The target is Protein N-acetyltransferase, RimJ/RimL family, from Roseobacteraceae.

Target sequence: MRAPVLETTRLFLRRPTQSDIGSLLARLRAGAPRLSTAPLCGPRALAQTVPIVCQWDLCGTGLFAVLAKGCDEPLGLAGPWHATGWQEPELGWLFWDTADADTLAPEAVHAARDFAARGLGWREIVSLVDAEDRRSAALARSCGAIGDPFCDDGTEALVFRHPVPARSGGWRRAA

Starting minibinder sequence: SPESESIVVFLIRDFMEDELDGVVAKFPDQEVEIVLRVLRERAGTEENRRILEWYERQVEKRNA

Predicted structure:
């Protein structure tokens, strides 16, 4: 079965290639992304590239490379994120500091979230954002997610809960 | 998949060449096991055996 490819007005979201992972490593060494969810930022962000790859094999889905139509270089990543050990299903992302990042990131987040809700049948979708990362929190809020301060031991994050369309009787059992 | 397994080997080689310590810290056991399996299956060349041995040392440090 082929990996899903998502299309929006201005974007393609597809499974990352080896070239995409190589570029991700290089960019993480060069600096922090403009926008990200935890744990896709911070001092061990490079090591997160392994779970990014492994999740696609384990689940058939994962973080998609996000490409503007007409561009070969991904803007970032967005998608279902299973490898963190968090109890609730996560939507993760990172986006680099490009000219269109602030306008395209919401479109990517909406596409990835819709895929998780409609394609995977997720009824609860959260994103974890570093409590000090105001830009990433603003992105989550602009997409309609509601942040709840997280008071758990050892974690300094905002837990953003995404709107998921109501589904009477739990019919959304996508396979 | 063979493609994903090739990407995993590439990543671990890159981490080894960069001497990135603690690369497996806080990884779930299941992911460490997958990486070990992939590296062991591909340890037929001297280069890949070196990558496997390096990764095994990182795992030992994680468990210490």
């Amino acid at each position: 079965m082929r990996a899903p490819v998502l299309e929006t007005t201005r974007l393609f979201l597809r499974r990352p290639t080896q070239s995409d992972i190589g570029s991700l490593l290089a960019r993480l060494r060069a600096g922090a992304p403009r926008l990200s969810t935890a744990p896709l930022c911070g001092p061990r962000a490079l090591a997160q590239t392994v779970p990014i790859v492994c999740q696609w094999d384990l689940c058939g889905t994962g973080l998609f490379a996000v490409l503007a139509k007409g561009c070969d270089e991904p803007l970032g990543l967005a998608g279902p994120w299973h490898a963190t050990g968090w109890q609730e299903p996560e939507l993760g992302w990172l986006f680099w500091d490009t000219a269109d990042a602030d306008t395209l990131a919401p479109e990517a987040v909406h596409a990835a979230r819709d895929f998780a809700a409609r394609g995977l049948g997720w009824r609860e979708i959260v994103s974890l954002v570093d409590a000090e990362d105001r830009r990433s929190a603003a992105l989550a809020r602009s997409c309609g997610a509601i942040g709840d301060p997280f008071c758990d031991d050892g974690t300094e994050a905002l837990v953003f809960r995404h709107p998921v369309p109501a589904r009477s009787g739990g019919w959304r059992r996508a396979a | 998949s063979p493609e994903s397994e090739s990407i995993v080997v590439f990543l671990i080689r890159d981490f080894m060449e960069d001497e990135l310590d603690g690369v497996v810290a806080k990884f779930p056991d299941q992911e460490v096991e997958i990486v070990l399996r992939v590296l062991r299956e591909r340890a037929g060349t001297e280069e890949n055996r070196r990558i496997l041995e390096w990764y095994e040392r990182q795992v030992e440090k994680r468990n210490a």

Every structure and binding outcome described here is computed, not measured.

## Candidate 1: D14L

After D14L, the predicted affinity for the target is about the same. In the binder's first helix, D14 lies against target L25 and forms a salt bridge with target R29. Leucine keeps the L25 contact but cannot pair with the arginine. Either the bridge contributes little or nonpolar contact makes up for it. The starting design remains the template, the design on which the next replacement is made.

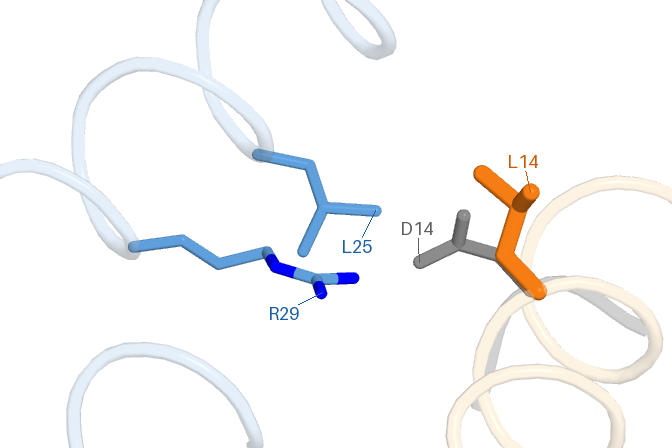
D14L beside target L25 and R29, with the old side chain in gray, the new one in orange and the target's residues in blue. Dashes in these pictures mark polar contacts in a single prediction; only those that persist from model to model count as bonds in the text.

## Candidate 2: E31T

E31T is predicted to render the binder far stickier toward the target. E31, in the second helix, rests against target P51, whereas threonine reaches both V50 and P51. Binder P28 also gains contact with that proline, although binder F15 loses target L46 and A47. A compact, uncharged side chain probably suits this nonpolar patch better than a carboxylate, which is costly to shield from water. E31T enters the template.

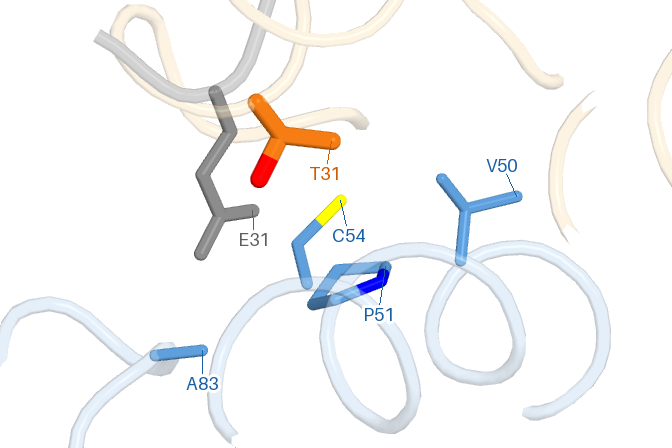
E31T with target V50, P51, C54 and A83.

## Candidate 3: F15Y

Against the target, the F15Y variant is predicted to perform far worse than the template. F15, in the first helix, sits against target V50, but tyrosine meets target L25 and R29 instead. Binder D14 and D18 lose their salt bridges to R29, while binder E19 gains one. The added hydroxyl may be poorly accommodated where the phenyl ring sits, sending the side chain elsewhere. The template keeps F15.

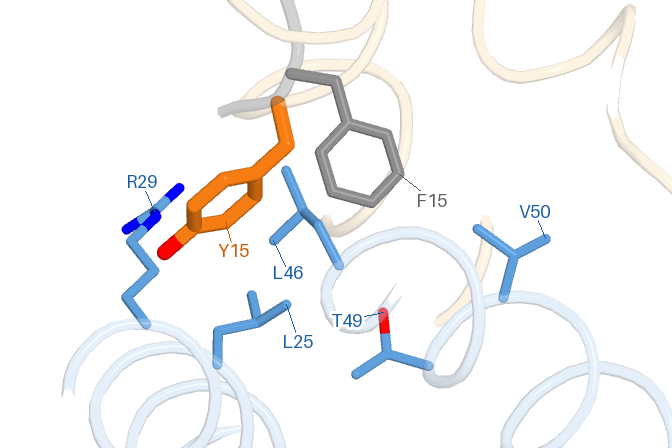
F15Y among target L25, R29, L46, T49 and V50.

## Candidate 4: E3R

The binder with E3R is expected to bind less avidly than the template. Near the start of the first helix, E3 only grazes target T17 and Q18, and arginine finds no lasting partner. Such faint contacts do not explain the decline, though a positive charge may be unwelcome in the neighborhood of target R15. The replacement is dropped.

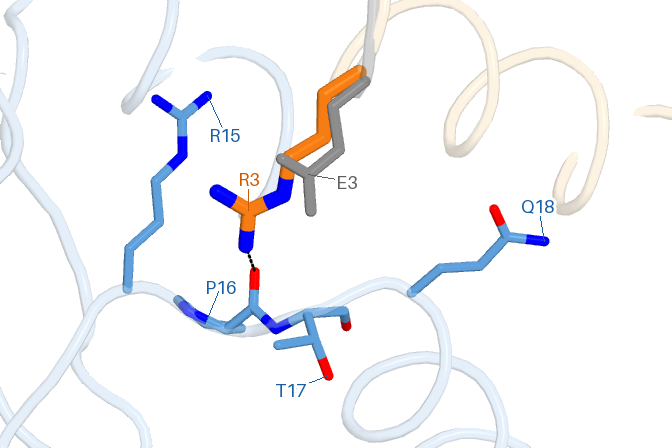
E3R with target R15, P16, T17 and Q18.

## Candidate 5: F27H

The prediction classes F27H as strongly affinity-reducing. F27, in the loop after the binder's first helix, covers target A47 and V50. With histidine, the binder cannot be placed reliably on the target, so its new contacts are unknown. A smaller, more polar ring is plausibly a poor match for these nonpolar residues. F27 stays.

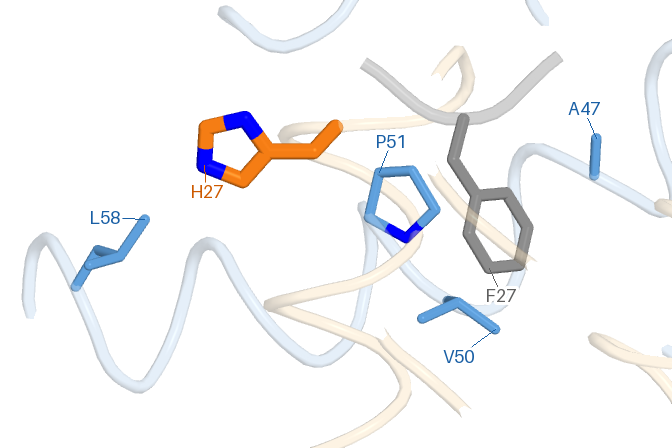
F27H laid onto the template's pose, with target A47, V50, P51 and L58.

## Candidate 6: S1Y

Were the binder to take on S1Y, the predicted result would be weaker binding. At the binder's N-terminus, S1 hydrogen-bonds to target D57 through both its backbone and its side chain. Tyrosine makes neither bond and hardly reaches D57. It has a hydroxyl too, but the ring probably holds that group too far out to stand in for serine's. The template retains S1.

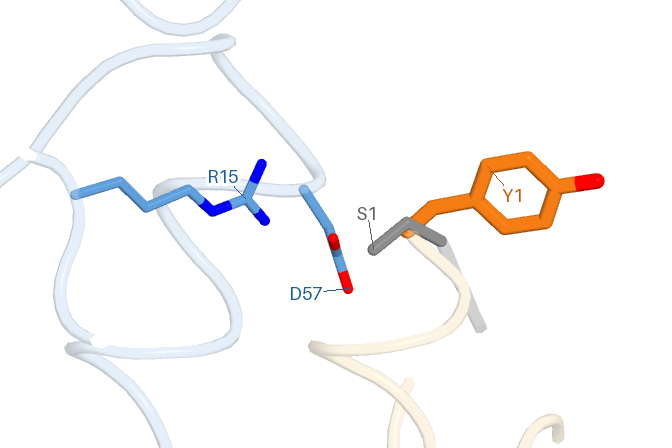
S1Y beside target R15 and D57.

## Candidate 7: L11P

After L11P, the computed affinity is far lower. L11, midway along the first helix, nestles among target I21, T49 and V50. The proline variant yields no trustworthy bound arrangement. Proline removes much of the nonpolar side chain and lacks the backbone NH that a helix needs, so it may damage both the contact and the helix presenting it. It is not carried forward.

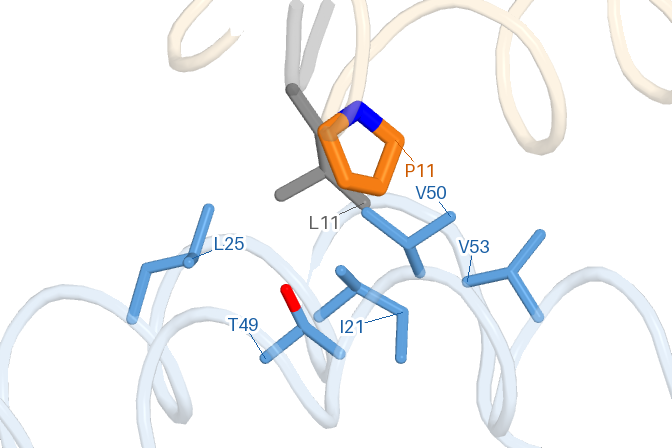
L11P with target I21, L25, T49, V50 and V53.

## Candidate 8: K26Y

As modelled, K26Y makes the binder stickier toward the target. In the binder's loop, K26 contacts only target A47. Tyrosine keeps that contact, lies against target R44 and adds a backbone hydrogen bond to target Q48. An aromatic ring offers a broad face to arginine, and removing lysine may also ease repulsion between positive charges. K26Y joins E31T in the template.

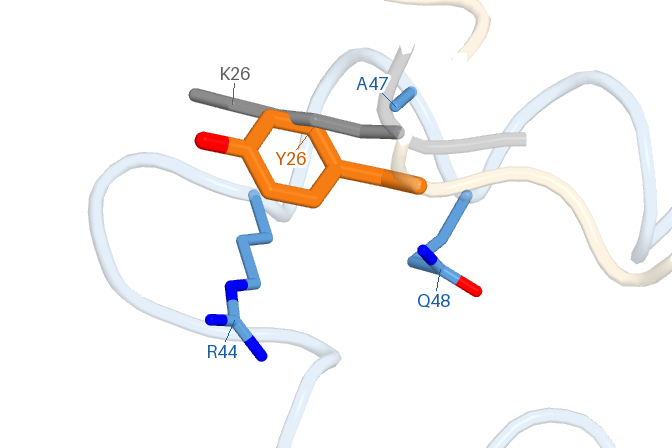
K26Y next to target R44, A47 and Q48.

## Candidate 9: L11K

The L11K variant performs far worse than the template in predicted binding. In this template, L11 of the first helix touches target I21, L25, T49 and V50. Lysine retains all but I21, while binder I7 also loses I21 and binder F10 loses L25. Lysine suits helices, so the likely problem is a charge in a largely hydrophobic site. L11 is kept.

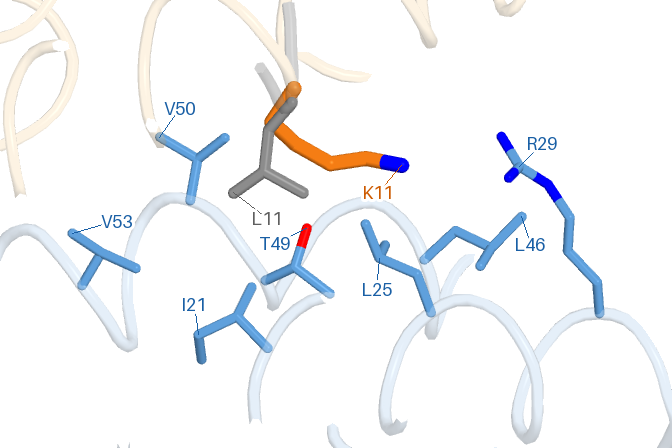
L11K among target residues including I21, L25, T49 and V50.

## Candidate 10: D14A

With D14A, the binder is expected to bind about as avidly as the template. Alanine gives up the aspartate's salt bridge to target R29 and most of its contact with target L25. Elsewhere, binder F15 gains target L46 and binder T31 gains target C54. Together with D14L, this suggests that this first-helix position needs neither charge nor bulk. The template is unchanged.

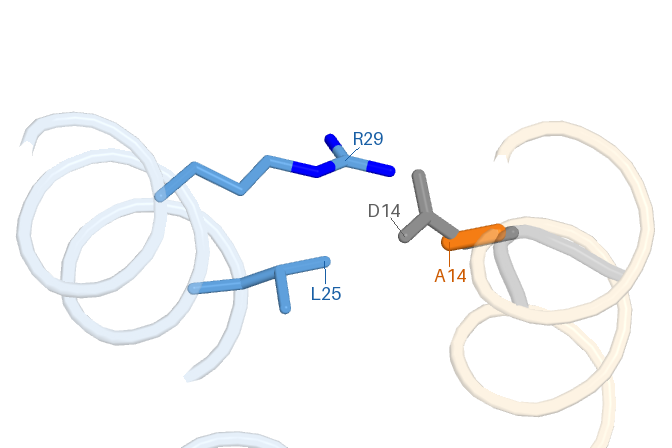
D14A beside target L25 and R29.

## Candidate 11: T31I

T31I is computed to be roughly affinity-neutral. In the second helix, threonine contacts target V50 and P51, whereas isoleucine meets target C54, and binder P28 comes away from P51. The threonine hydroxyl therefore seems dispensable. The predicted gain from E31T more likely comes from exchanging glutamate for an uncharged, branched side chain than from any single contact. T31 stays in the template.

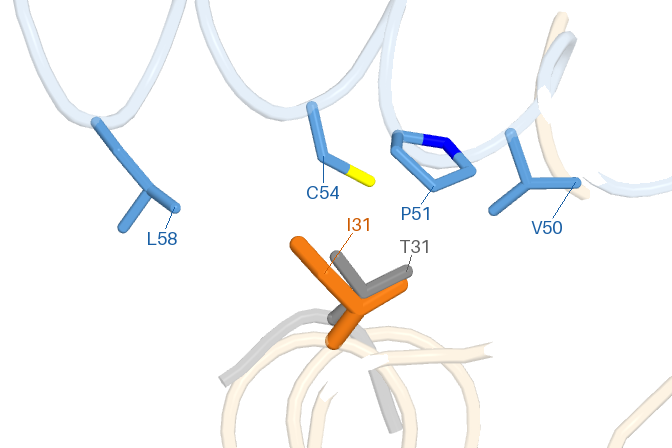
T31I with target V50, P51, C54 and L58.

## Candidate 12: I7F

If the binder took on I7F, the expected result would be reduced binding. Both side chains at this first-helix position contact target Q18, I21 and V53, but their neighbors change. Binder S4 loses its hydrogen bond to target R15, and binder F10 and L11 lose target L25 and I21, respectively. The larger ring may shift the helix, at a cost that new contacts with target L46 and A47 do not repay. I7 is retained.

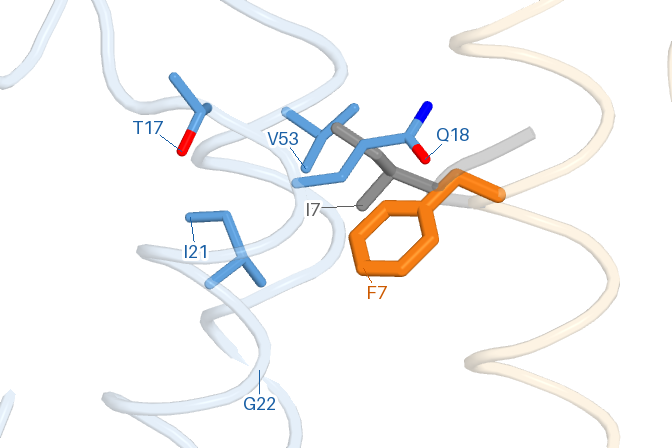
I7F among target T17, Q18, I21, G22 and V53.

## Candidate 13: D18A

After D18A, the modelled affinity is essentially unchanged. D18, at the end of the first helix, forms a salt bridge with target R29, which alanine merely brushes. Surface salt bridges often add little because water competes for both charges, and binder D14 is still there to pair with R29. The template keeps D18.

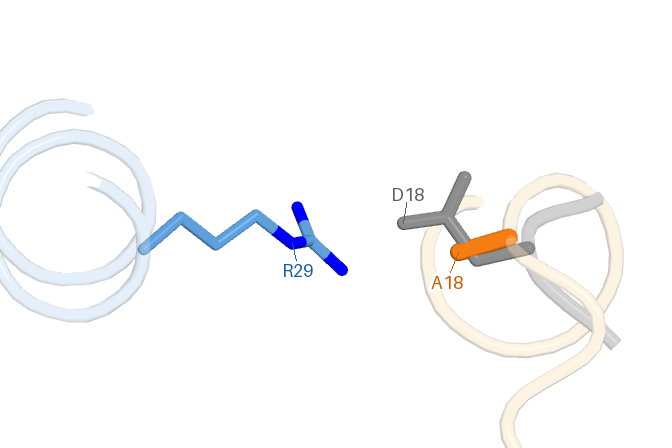
D18A beside target R29.

## Candidate 14: F15H

F15H leaves the binder less sticky toward the target in the prediction. The first helix trades phenylalanine's contact with target V50 for hydrogen bonds to target T49 and the backbone of target L46. Binder Y26 also loses its backbone bond to target Q48. The new polar bonds apparently do not compensate for the nonpolar ring, perhaps because they largely replace bonds to water. Histidine is not adopted.

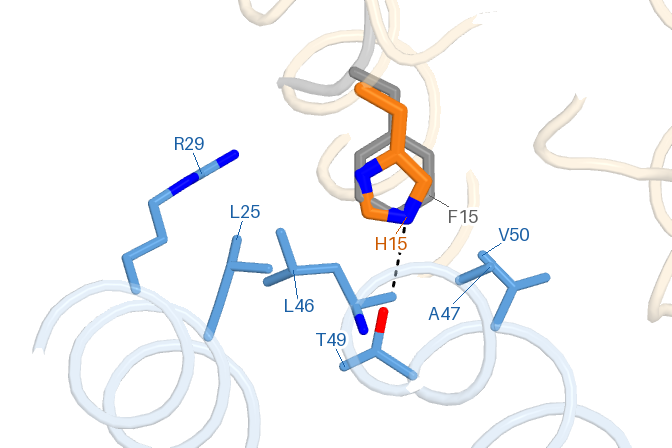
F15H with target residues including L46, A47, T49 and V50.

## Candidate 15: F15A

Against the target, the F15A variant is computed to do worse than the template. Without the ring, this first-helix position loses target V50 and only skims target L46. Binder L11 and V23 pick up contacts with L46, but binder S1 and S4 each lose a hydrogen bond to target D57. The ring may thus help seat the whole helix as well as fill its own site. The template stands.

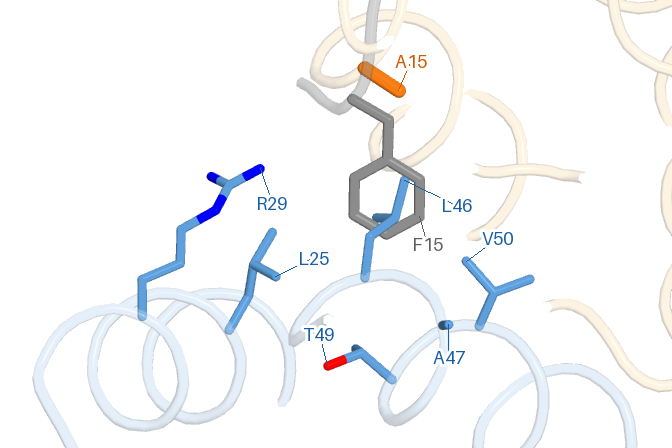
F15A among target L25, R29, L46, A47, T49 and V50.

## Candidate 16: F15I

The binder with F15I is predicted to bind far less avidly than the template. Isoleucine scarcely reaches target V50, the phenylalanine's partner. Binder F10 loses target L25, and binder Y26 loses its backbone bond to target Q48. Hydrophobicity alone seems insufficient. Since alanine costs less, branching next to the backbone may add a penalty at this point in the first helix. F15 remains.

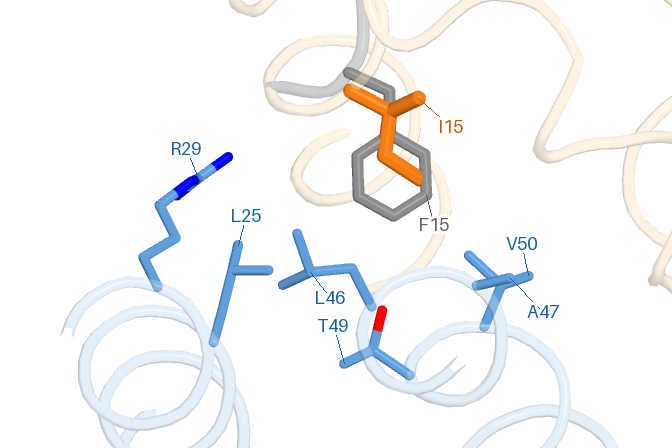
F15I with target residues including L25, L46 and V50.

## Candidate 17: I34Y

The prediction classes I34Y as affinity-enhancing. In the second helix, I34 lies against target C54 and L58. Tyrosine preserves both contacts and extends to target D57, forming a hydrogen bond. Binder V8 also gains target V53. These gains appear to outweigh the losses: binder S4 no longer bonds to D57, binder T31 leaves target V50, and binder E5 comes close to the like-charged D57. I34Y is added to the template.

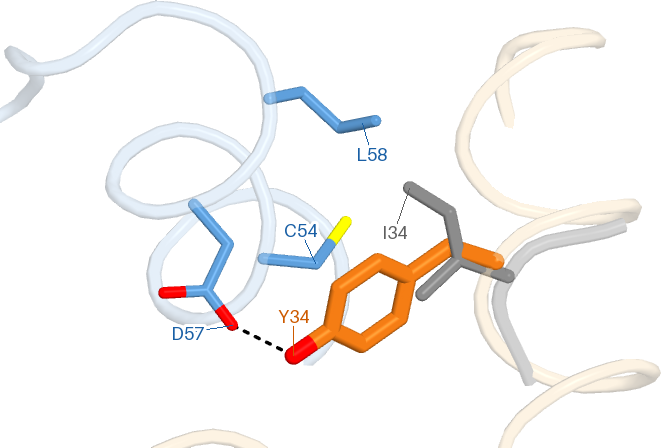
I34Y beside target C54, D57 and L58.

## Candidate 18: F15T

Were the binder to take on F15T, a large loss of binding would be expected. Threonine contacts target L25 in place of V50, and binder D14 and D18 both lose their salt bridges to target R29. Binder M16 moves onto target A47 and V50 without rescuing the result. This suggests that the first helix settles differently when a small, branched residue replaces the ring. The replacement is set aside.

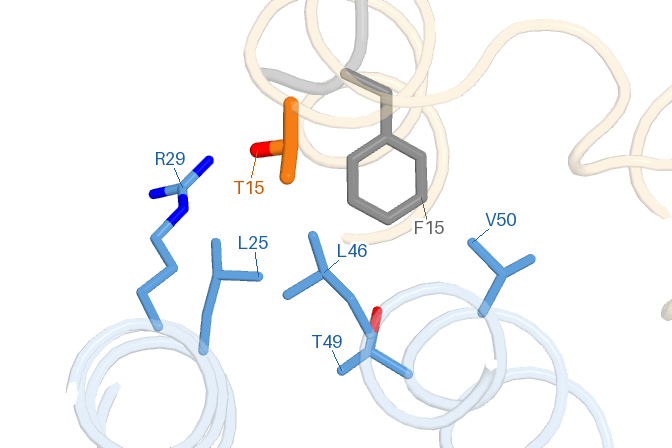
F15T among target L25, R29, L46, T49 and V50.

## The resulting design

The best design overall carries E31T, K26Y and I34Y. It is predicted to bind far better than the starting design, and its interface is modelled with confidence.

Final sequence: SPESESIVVFLIRDFMEDELDGVVAYFPDQTVEYVLRVLRERAGTEENRRILEWYERQVEKRNA

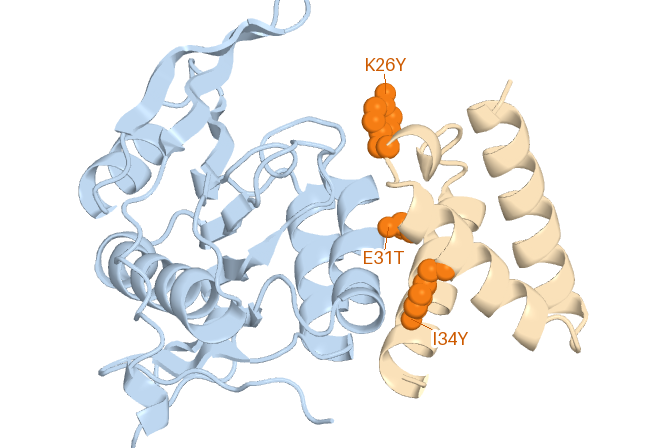
The whole final complex, with the target in pale blue, the binder in pale orange and the side chains from K26Y, E31T and I34Y as orange spheres.

## What this target wants from a binder

The predictions favor a hydrophobic center in which binder I7, L11, F15 and F27 cover the target surface formed by I21, L25, A47, V50, P51 and V53. Shape matters there along with chemistry. Position 7 prefers isoleucine to the bulkier phenylalanine, position 11 prefers leucine by a wide margin to lysine or proline, and position 27 strongly prefers phenylalanine to histidine. At position 15, phenylalanine beats every alternative tried: histidine and alanine are worse, and tyrosine, isoleucine and threonine far worse.

Around that center, the predictions favor an uncharged residue at binder position 31, with threonine and isoleucine about equal. They favor tyrosine at 26, against target R44 and A47, and at 34, where it combines contact with target C54 and L58 and a hydrogen bond to D57. Serine at binder position 1 also bonds to D57 and does better than tyrosine.

Binder positions 14 and 18 are more permissive. Either salt bridge to target R29 can go at little predicted cost, although replacing both aspartates together is untested. The choices to avoid, on these predictions, are charge or proline at 11, loss or alteration of the phenyl rings at 15 and 27, glutamate at 31, added bulk at 1 or 7, and arginine at 3.